Designing a minibinder against a fatty-acid–CoA ligase

A surface rich in oily side chains, yet edged with backbone amides, poses a double problem: a binder must cover the grease without leaving polar groups stranded away from water. The site here, formed by helices and strands, belonged to a long-chain-fatty-acid–CoA ligase from Rotaria, possibly a single domain of it. All structures, and all verdicts on whether a change helped binding, came from computation rather than measurement.

Target sequence: MIHEIGSGMVHMGLKKSNETLVGIYASANVHYALLLYASWPFSFVPVGIYDSLGIDAVRYITKHANLKIIFADNMQRVKNLIEYRESTSTLETIVSLLEPSFSLIEQAKSKGIQLITYDELIKMGRNNPTEPQPPQPTDTALILYTSGTTGDPKGNIIISFFIIQAN

Starting 78-residue binder: RRRRRAVVFDPADADDDPDESSEQQMARMFGELLERALPRRRRRGAGILRRFLAKVFAPFLEEARRLPDRRVLFTLRV

In the starting model, the binder's second helix lay across hydrophobic target residues, while its second strand paired with the target's backbone from Ile158 to Ala166. Changes below always refer to the binder. Each candidate was built on, and compared with, the best design so far, called the reference.

Candidate p.Arg2Met + p.Leu73Met + p.Leu76Val: a worse binder, by prediction. No reliable complex emerged. Arg2 had hydrogen-bonded to the target's Asn156, which methionine's side chain could hardly reproduce. Leu73 had rested on the target's Ile164, and Leu76 on its Ile157 and Ile159, which the shorter valine may have struggled to reach.

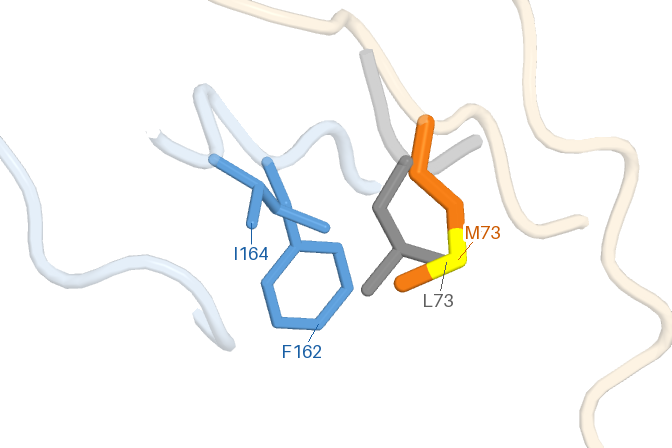
The p.Leu73Met change near the target's Phe162 and Ile164, with the old side chain gray, the new one orange and target residues blue. Here and below, any dashes link polar atoms that lie close in one sampled model; the text counts only contacts that most of the models share.

Relative to the reference, p.Leu49Met + p.Val72Ile + p.Leu76Lys made the predicted interaction far weaker. The binder's placement became uncertain. Leu49 had covered the target's Leu144 and Ile157, and Val72 its Phe161. Those two replacements stayed hydrophobic, so the lysine, bringing charge to a pair of target isoleucines, was a plausible but unproven culprit.

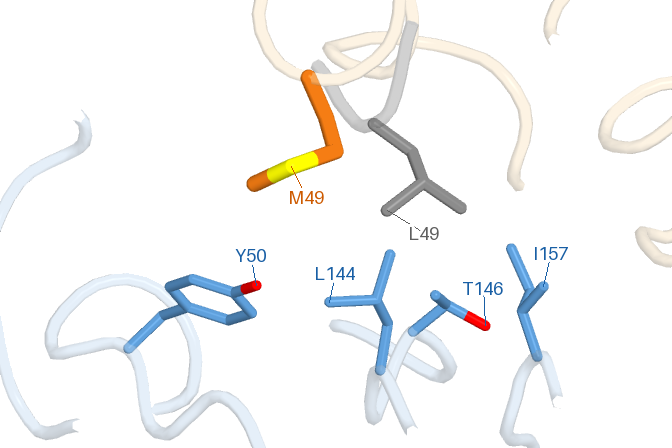
The p.Leu49Met change with the target's Tyr50, Leu144, Thr146 and Ile157.

The binder bearing p.Arg41His + p.Leu49Asn + p.Phe60Val was expected to stick less well than the reference. It found no dependable position. Arg41 had only grazed the target's Thr149, but Phe60 had nestled against its Tyr37, Phe161 and Ile163. Removing that ring while making position 49 polar probably left greasy surface poorly covered.

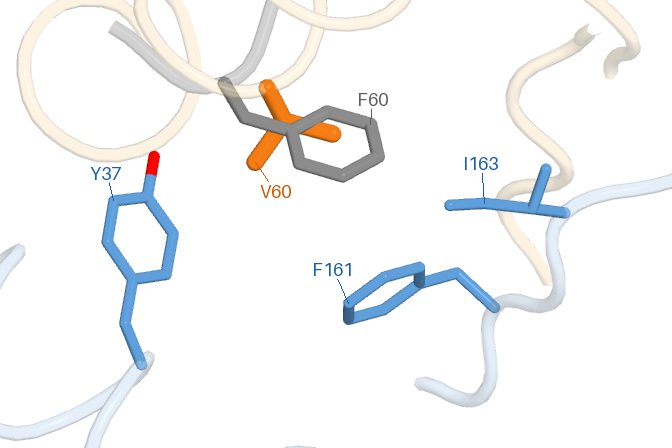
The p.Phe60Val change, overlaid on the earlier pose, with the target's Tyr37, Phe161 and Ile163.

Candidate p.Leu49Phe + p.Phe52Met + p.Leu73Val behaved in the model as a compromised binder. Its arrangement on the target was unresolved. Phe52 had spanned the target's Ala28, Tyr32 and Leu144. All three replacements were hydrophobic, suggesting that shape mattered as well as greasiness.

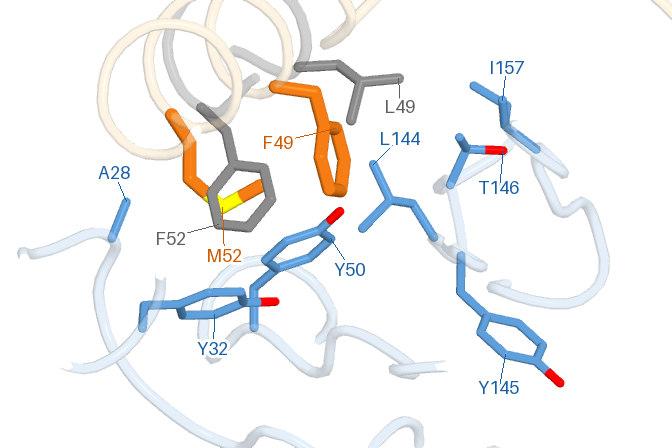
The p.Leu49Phe and p.Phe52Met changes, overlaid on the earlier pose, near the target's Ala28, Tyr32, Leu144 and Ile157.

With p.Ala64Leu + p.Arg77Asn, predicted binding improved, and this became the reference. Leu64 brushed the target's Ile163, where alanine had made no steady contact. Asn77 kept the backbone hydrogen bond to the target's Ile158, as a bond needing no particular side chain can. Leu49's packing on the target's Leu144 loosened, so the contacts explained the gain only partly.

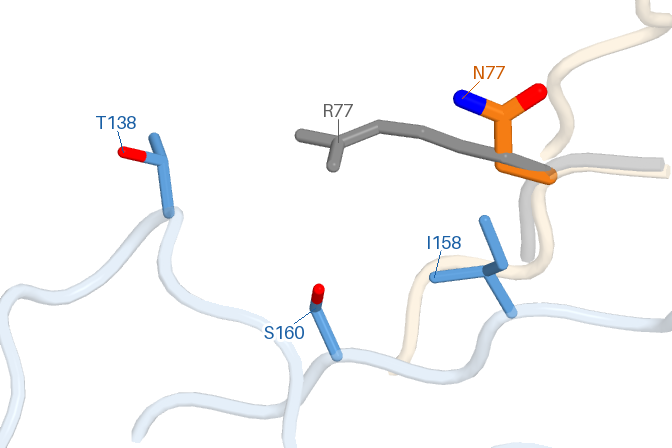
The p.Arg77Asn change with the target's Thr138, Ile158 and Ser160.

Candidate p.Phe52Tyr + p.Leu53Asn + p.Leu76Tyr: a much worse binder in the calculation. No convincing complex formed. Leu53 had lain on the target's Leu144 and Ile159, beside surfaces covered by Phe52 and Leu76. An amide and two hydroxyls would be costly to bury there without partners, and tyrosine may also have crowded position 76.

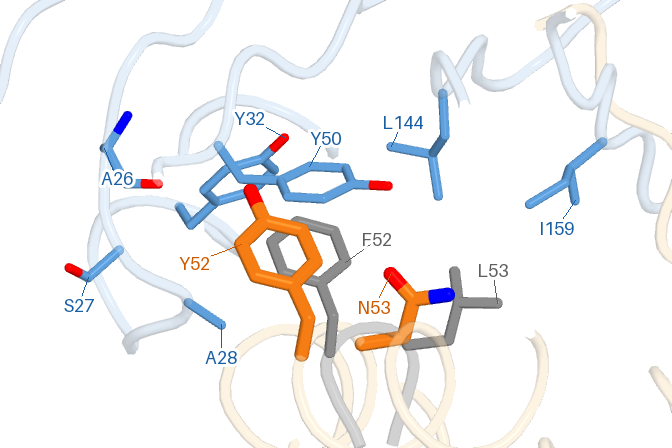
The p.Phe52Tyr and p.Leu53Asn changes, overlaid on the earlier pose, near the target's Ala28, Tyr32, Leu144 and Ile159.

Compared with the reference, p.Arg42Gln + p.Arg70Tyr greatly weakened the computed interaction. The pose was no longer trustworthy. Arg42 had hydrogen-bonded to the target's Thr146, and Arg70 had stretched along its Ile163 and Gln165. Arginine's flexible stalk and polar tip may have suited that mixed surface better than a rigid ring.

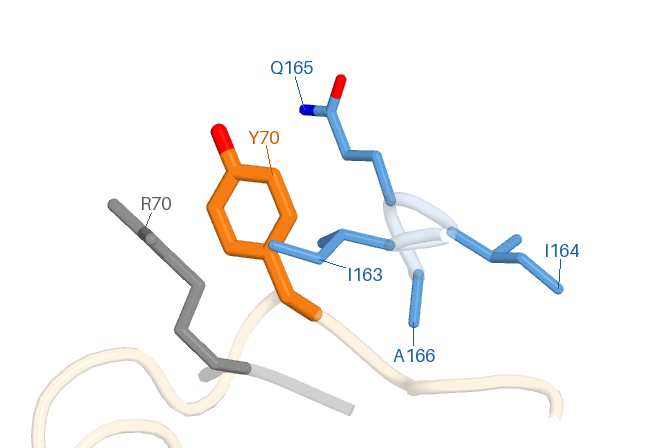
The p.Arg70Tyr change with the target's Ile163, Ile164, Gln165 and Ala166.

The binder bearing p.Leu49Phe + p.Phe57Val + p.Asp69Asn + p.Val78Lys was predicted to hold far less well than the reference. It could not be placed with confidence. Phe57 had lain against the target's Trp40 and Phe161, an aromatic pair that valine would cover poorly. Lysine replaced a valine resting on the target's Ile157, and Asp69 had bonded through its backbone to the target's Ala166. Blame could not be apportioned among the changes.

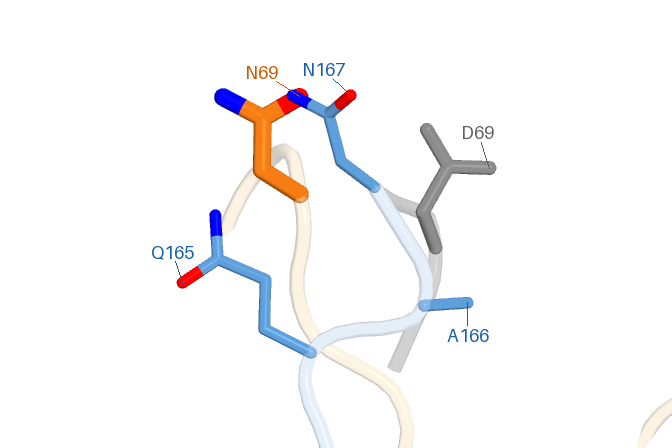
The p.Asp69Asn change, overlaid on the earlier pose, with the target's Gln165, Ala166 and Asn167.

Candidate p.Val7Ile + p.Arg50Ile + p.Phe74Leu was modelled as a severely compromised binder. No settled pose appeared. Only Phe74 had steadily touched the target, at Phe161. Losing that ring contact offered one explanation, although the other changes could have disturbed the binder's own fold.

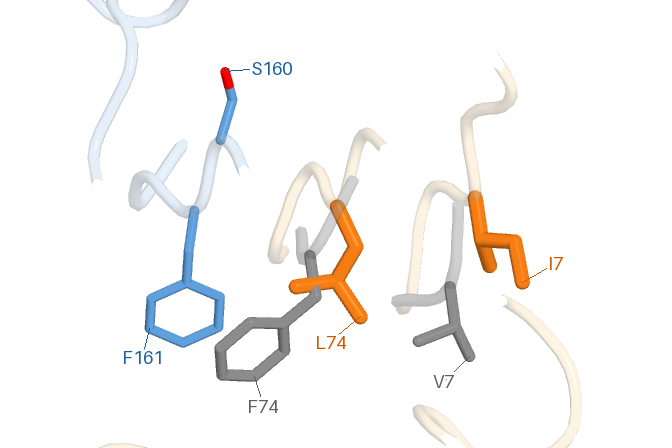
The p.Phe74Leu and p.Val7Ile changes with the target's Ser160 and Phe161.

If p.Glu35Arg + p.Arg42Glu + p.Glu63Asp + p.Asn77Glu were made, binding would probably improve, so all four were carried forward. Asp63 gained a hydrogen bond to the target's Tyr37, whose hydroxyl is a good partner for a carboxylate. Glu77 preserved the backbone pairing, and position 35 stayed clear of the target. Glu42 gave up arginine's bond to the target's Thr146, suggesting that this bond was dispensable.

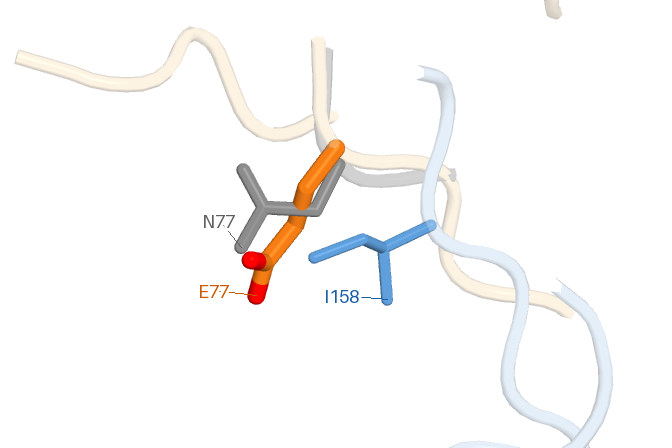
The p.Asn77Glu change beside the target's Ile158.

Candidate p.Asp69Gly + p.Leu76Ile + p.Val78Ala: a better predicted binder, and the new reference. Gly69 touched the target only lightly where aspartate had packed on and bonded to Ala166. Ile76 kept the packing on the target's Ile159, and Ala78, like valine, merely skimmed its Asn156 and Ile157. The contacts did not explain the gain, though isoleucine's preference for strands and glycine's freedom in loops may have helped.

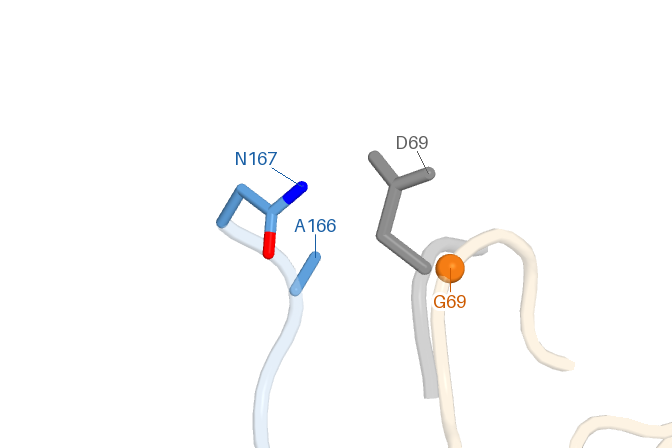
The p.Asp69Gly change with the target's Ala166 and Asn167.

Relative to the reference, p.Gly69Leu + p.Ala78Ile made the modelled interaction far weaker. Yet Leu69 packed on the target's Ala166 and bonded to its backbone, Arg71 also packed there, and Ile78 settled on the target's Ile157. Arg2 lost a hydrogen bond to the backbone of the target's Asn156. Bulk at both ends of the strand may have strained the fit; added contact did not guarantee a better design.

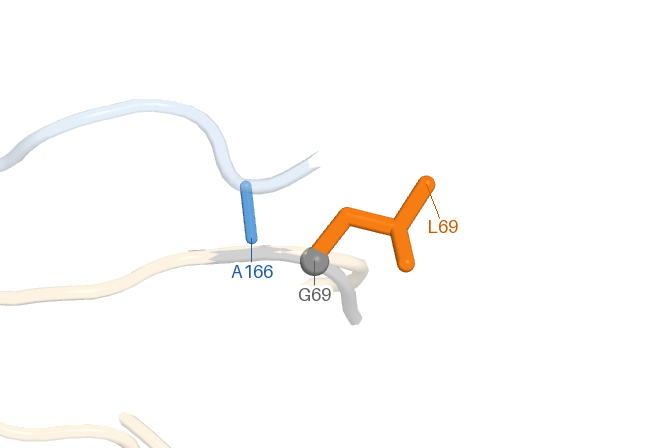
The p.Gly69Leu change beside the target's Ala166.

The binder bearing p.Leu34Tyr + p.Phe60Tyr + p.Leu64Phe was expected to stick much less well than the reference. Its docking was unreliable. Leu34 and Leu64 had just reached the target's Ile157 and Ile163, respectively, while Phe60 had been closely packed. All three side chains grew, so crowding was a possible cause.

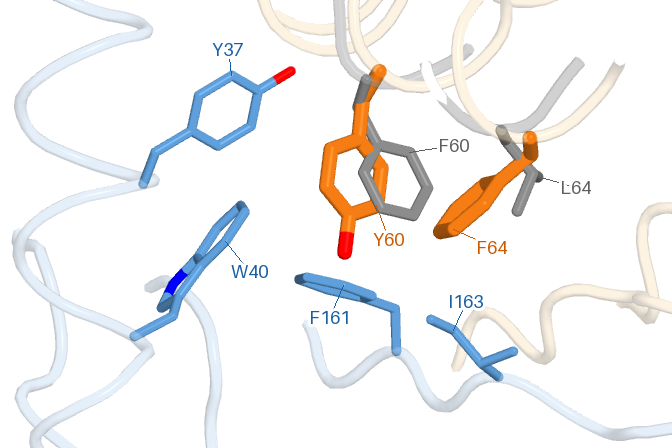
The p.Phe60Tyr and p.Leu64Phe changes with the target's Tyr37, Trp40, Phe161 and Ile163.

Candidate p.Val8Thr + p.Asp17His + p.Ala54Gly behaved computationally as an improved binder and became the reference. Thr8 grazed the target's Ile164 as valine had, and positions 17 and 54 made no steady target contact before or after. The contacts offered no explanation.

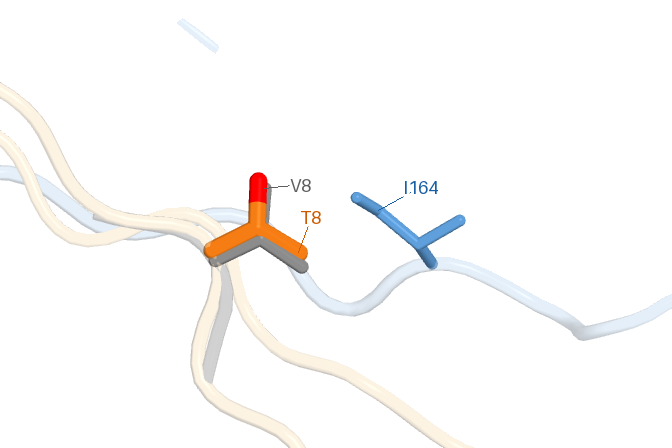
The p.Val8Thr change beside the target's Ile164.

If p.Val72Ala + p.Ile76Met were made, binding would probably be badly compromised. Ala72 lost the packing on the target's Phe161. Ile76 had by then covered the target's Ile157 and Ile159, whereas methionine only brushed Ile157 and Ile158. Phe52 also slipped off the target's Leu144, suggesting that poorer strand packing had unsettled the helix.

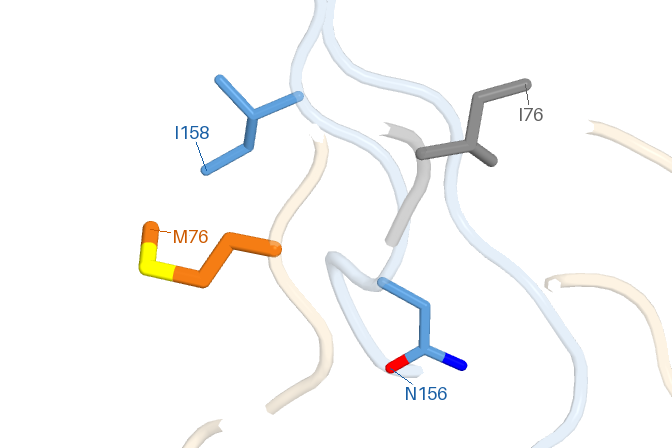
The p.Ile76Met change, with the old binder overlaid on the new pose, near the target's Asn156 and Ile158.

Candidate p.Arg41Gln + p.Ile48His + p.Arg71Lys: essentially no change in predicted binding, so the reference stood. Position 41 remained without steady contact, and Lys71 kept the backbone bond to the target's Ile164. His48 packed on the target's Tyr50 where isoleucine had grazed its Ser52, with no evident net benefit.

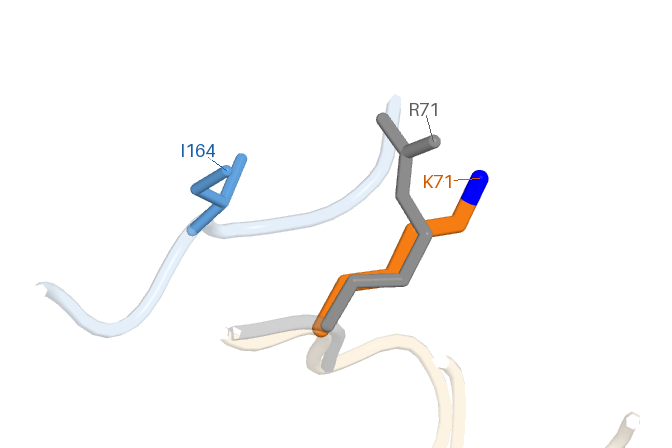
The p.Arg71Lys change beside the target's Ile164.

The best design was therefore the reference completed by p.Val8Thr + p.Asp17His + p.Ala54Gly, which included the three earlier accepted sets of changes. It was predicted to bind far better than the start, with a confidently modelled interface.

Final binder: RRRRRAVTFDPADADDHPDESSEQQMARMFGELLRRALPRRERRGAGILRRFLGKVFAPFLEDLRRLPGRRVLFTIEA

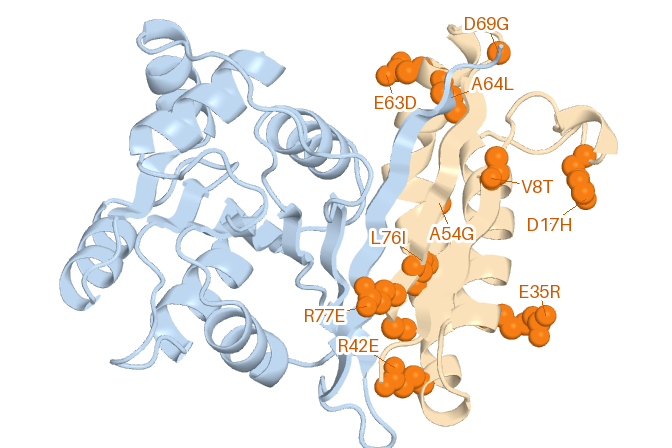
The whole final complex, with the target pale blue, the binder pale orange and side chains that differ from the start as orange spheres.

Because changes always came in groups, the lessons for single positions remained inferences. The predictions favored a hydrophobic helix face: binder Leu49 and Leu53 on the target's Leu144, Phe52 and Val56 on its Tyr32, and the rings of Phe57 and Phe60 among its Tyr37, Trp40, Phe161 and Ile163. At the rim they favored polar partners, with Asp63 bonding to the target's Tyr37, Arg2 to its Asn156 and Arg70 to its Gln165.

They also favored continuous backbone pairing through binder positions 69, 71, 73, 75 and 77, with Gly69 regaining the bond to the target's Ala166 in the final model. Position 77 accepted varied polar side chains, and 71 either arginine or lysine. The strand's packing was best served by Val72 and Phe74 against the target's Phe161, and by isoleucine or leucine at 76 against its Ile157 and Ile159. The predictions argued against shrinking the phenylalanines, placing polar or charged groups on the oily patch, and adding bulk at positions 69 and 78 together.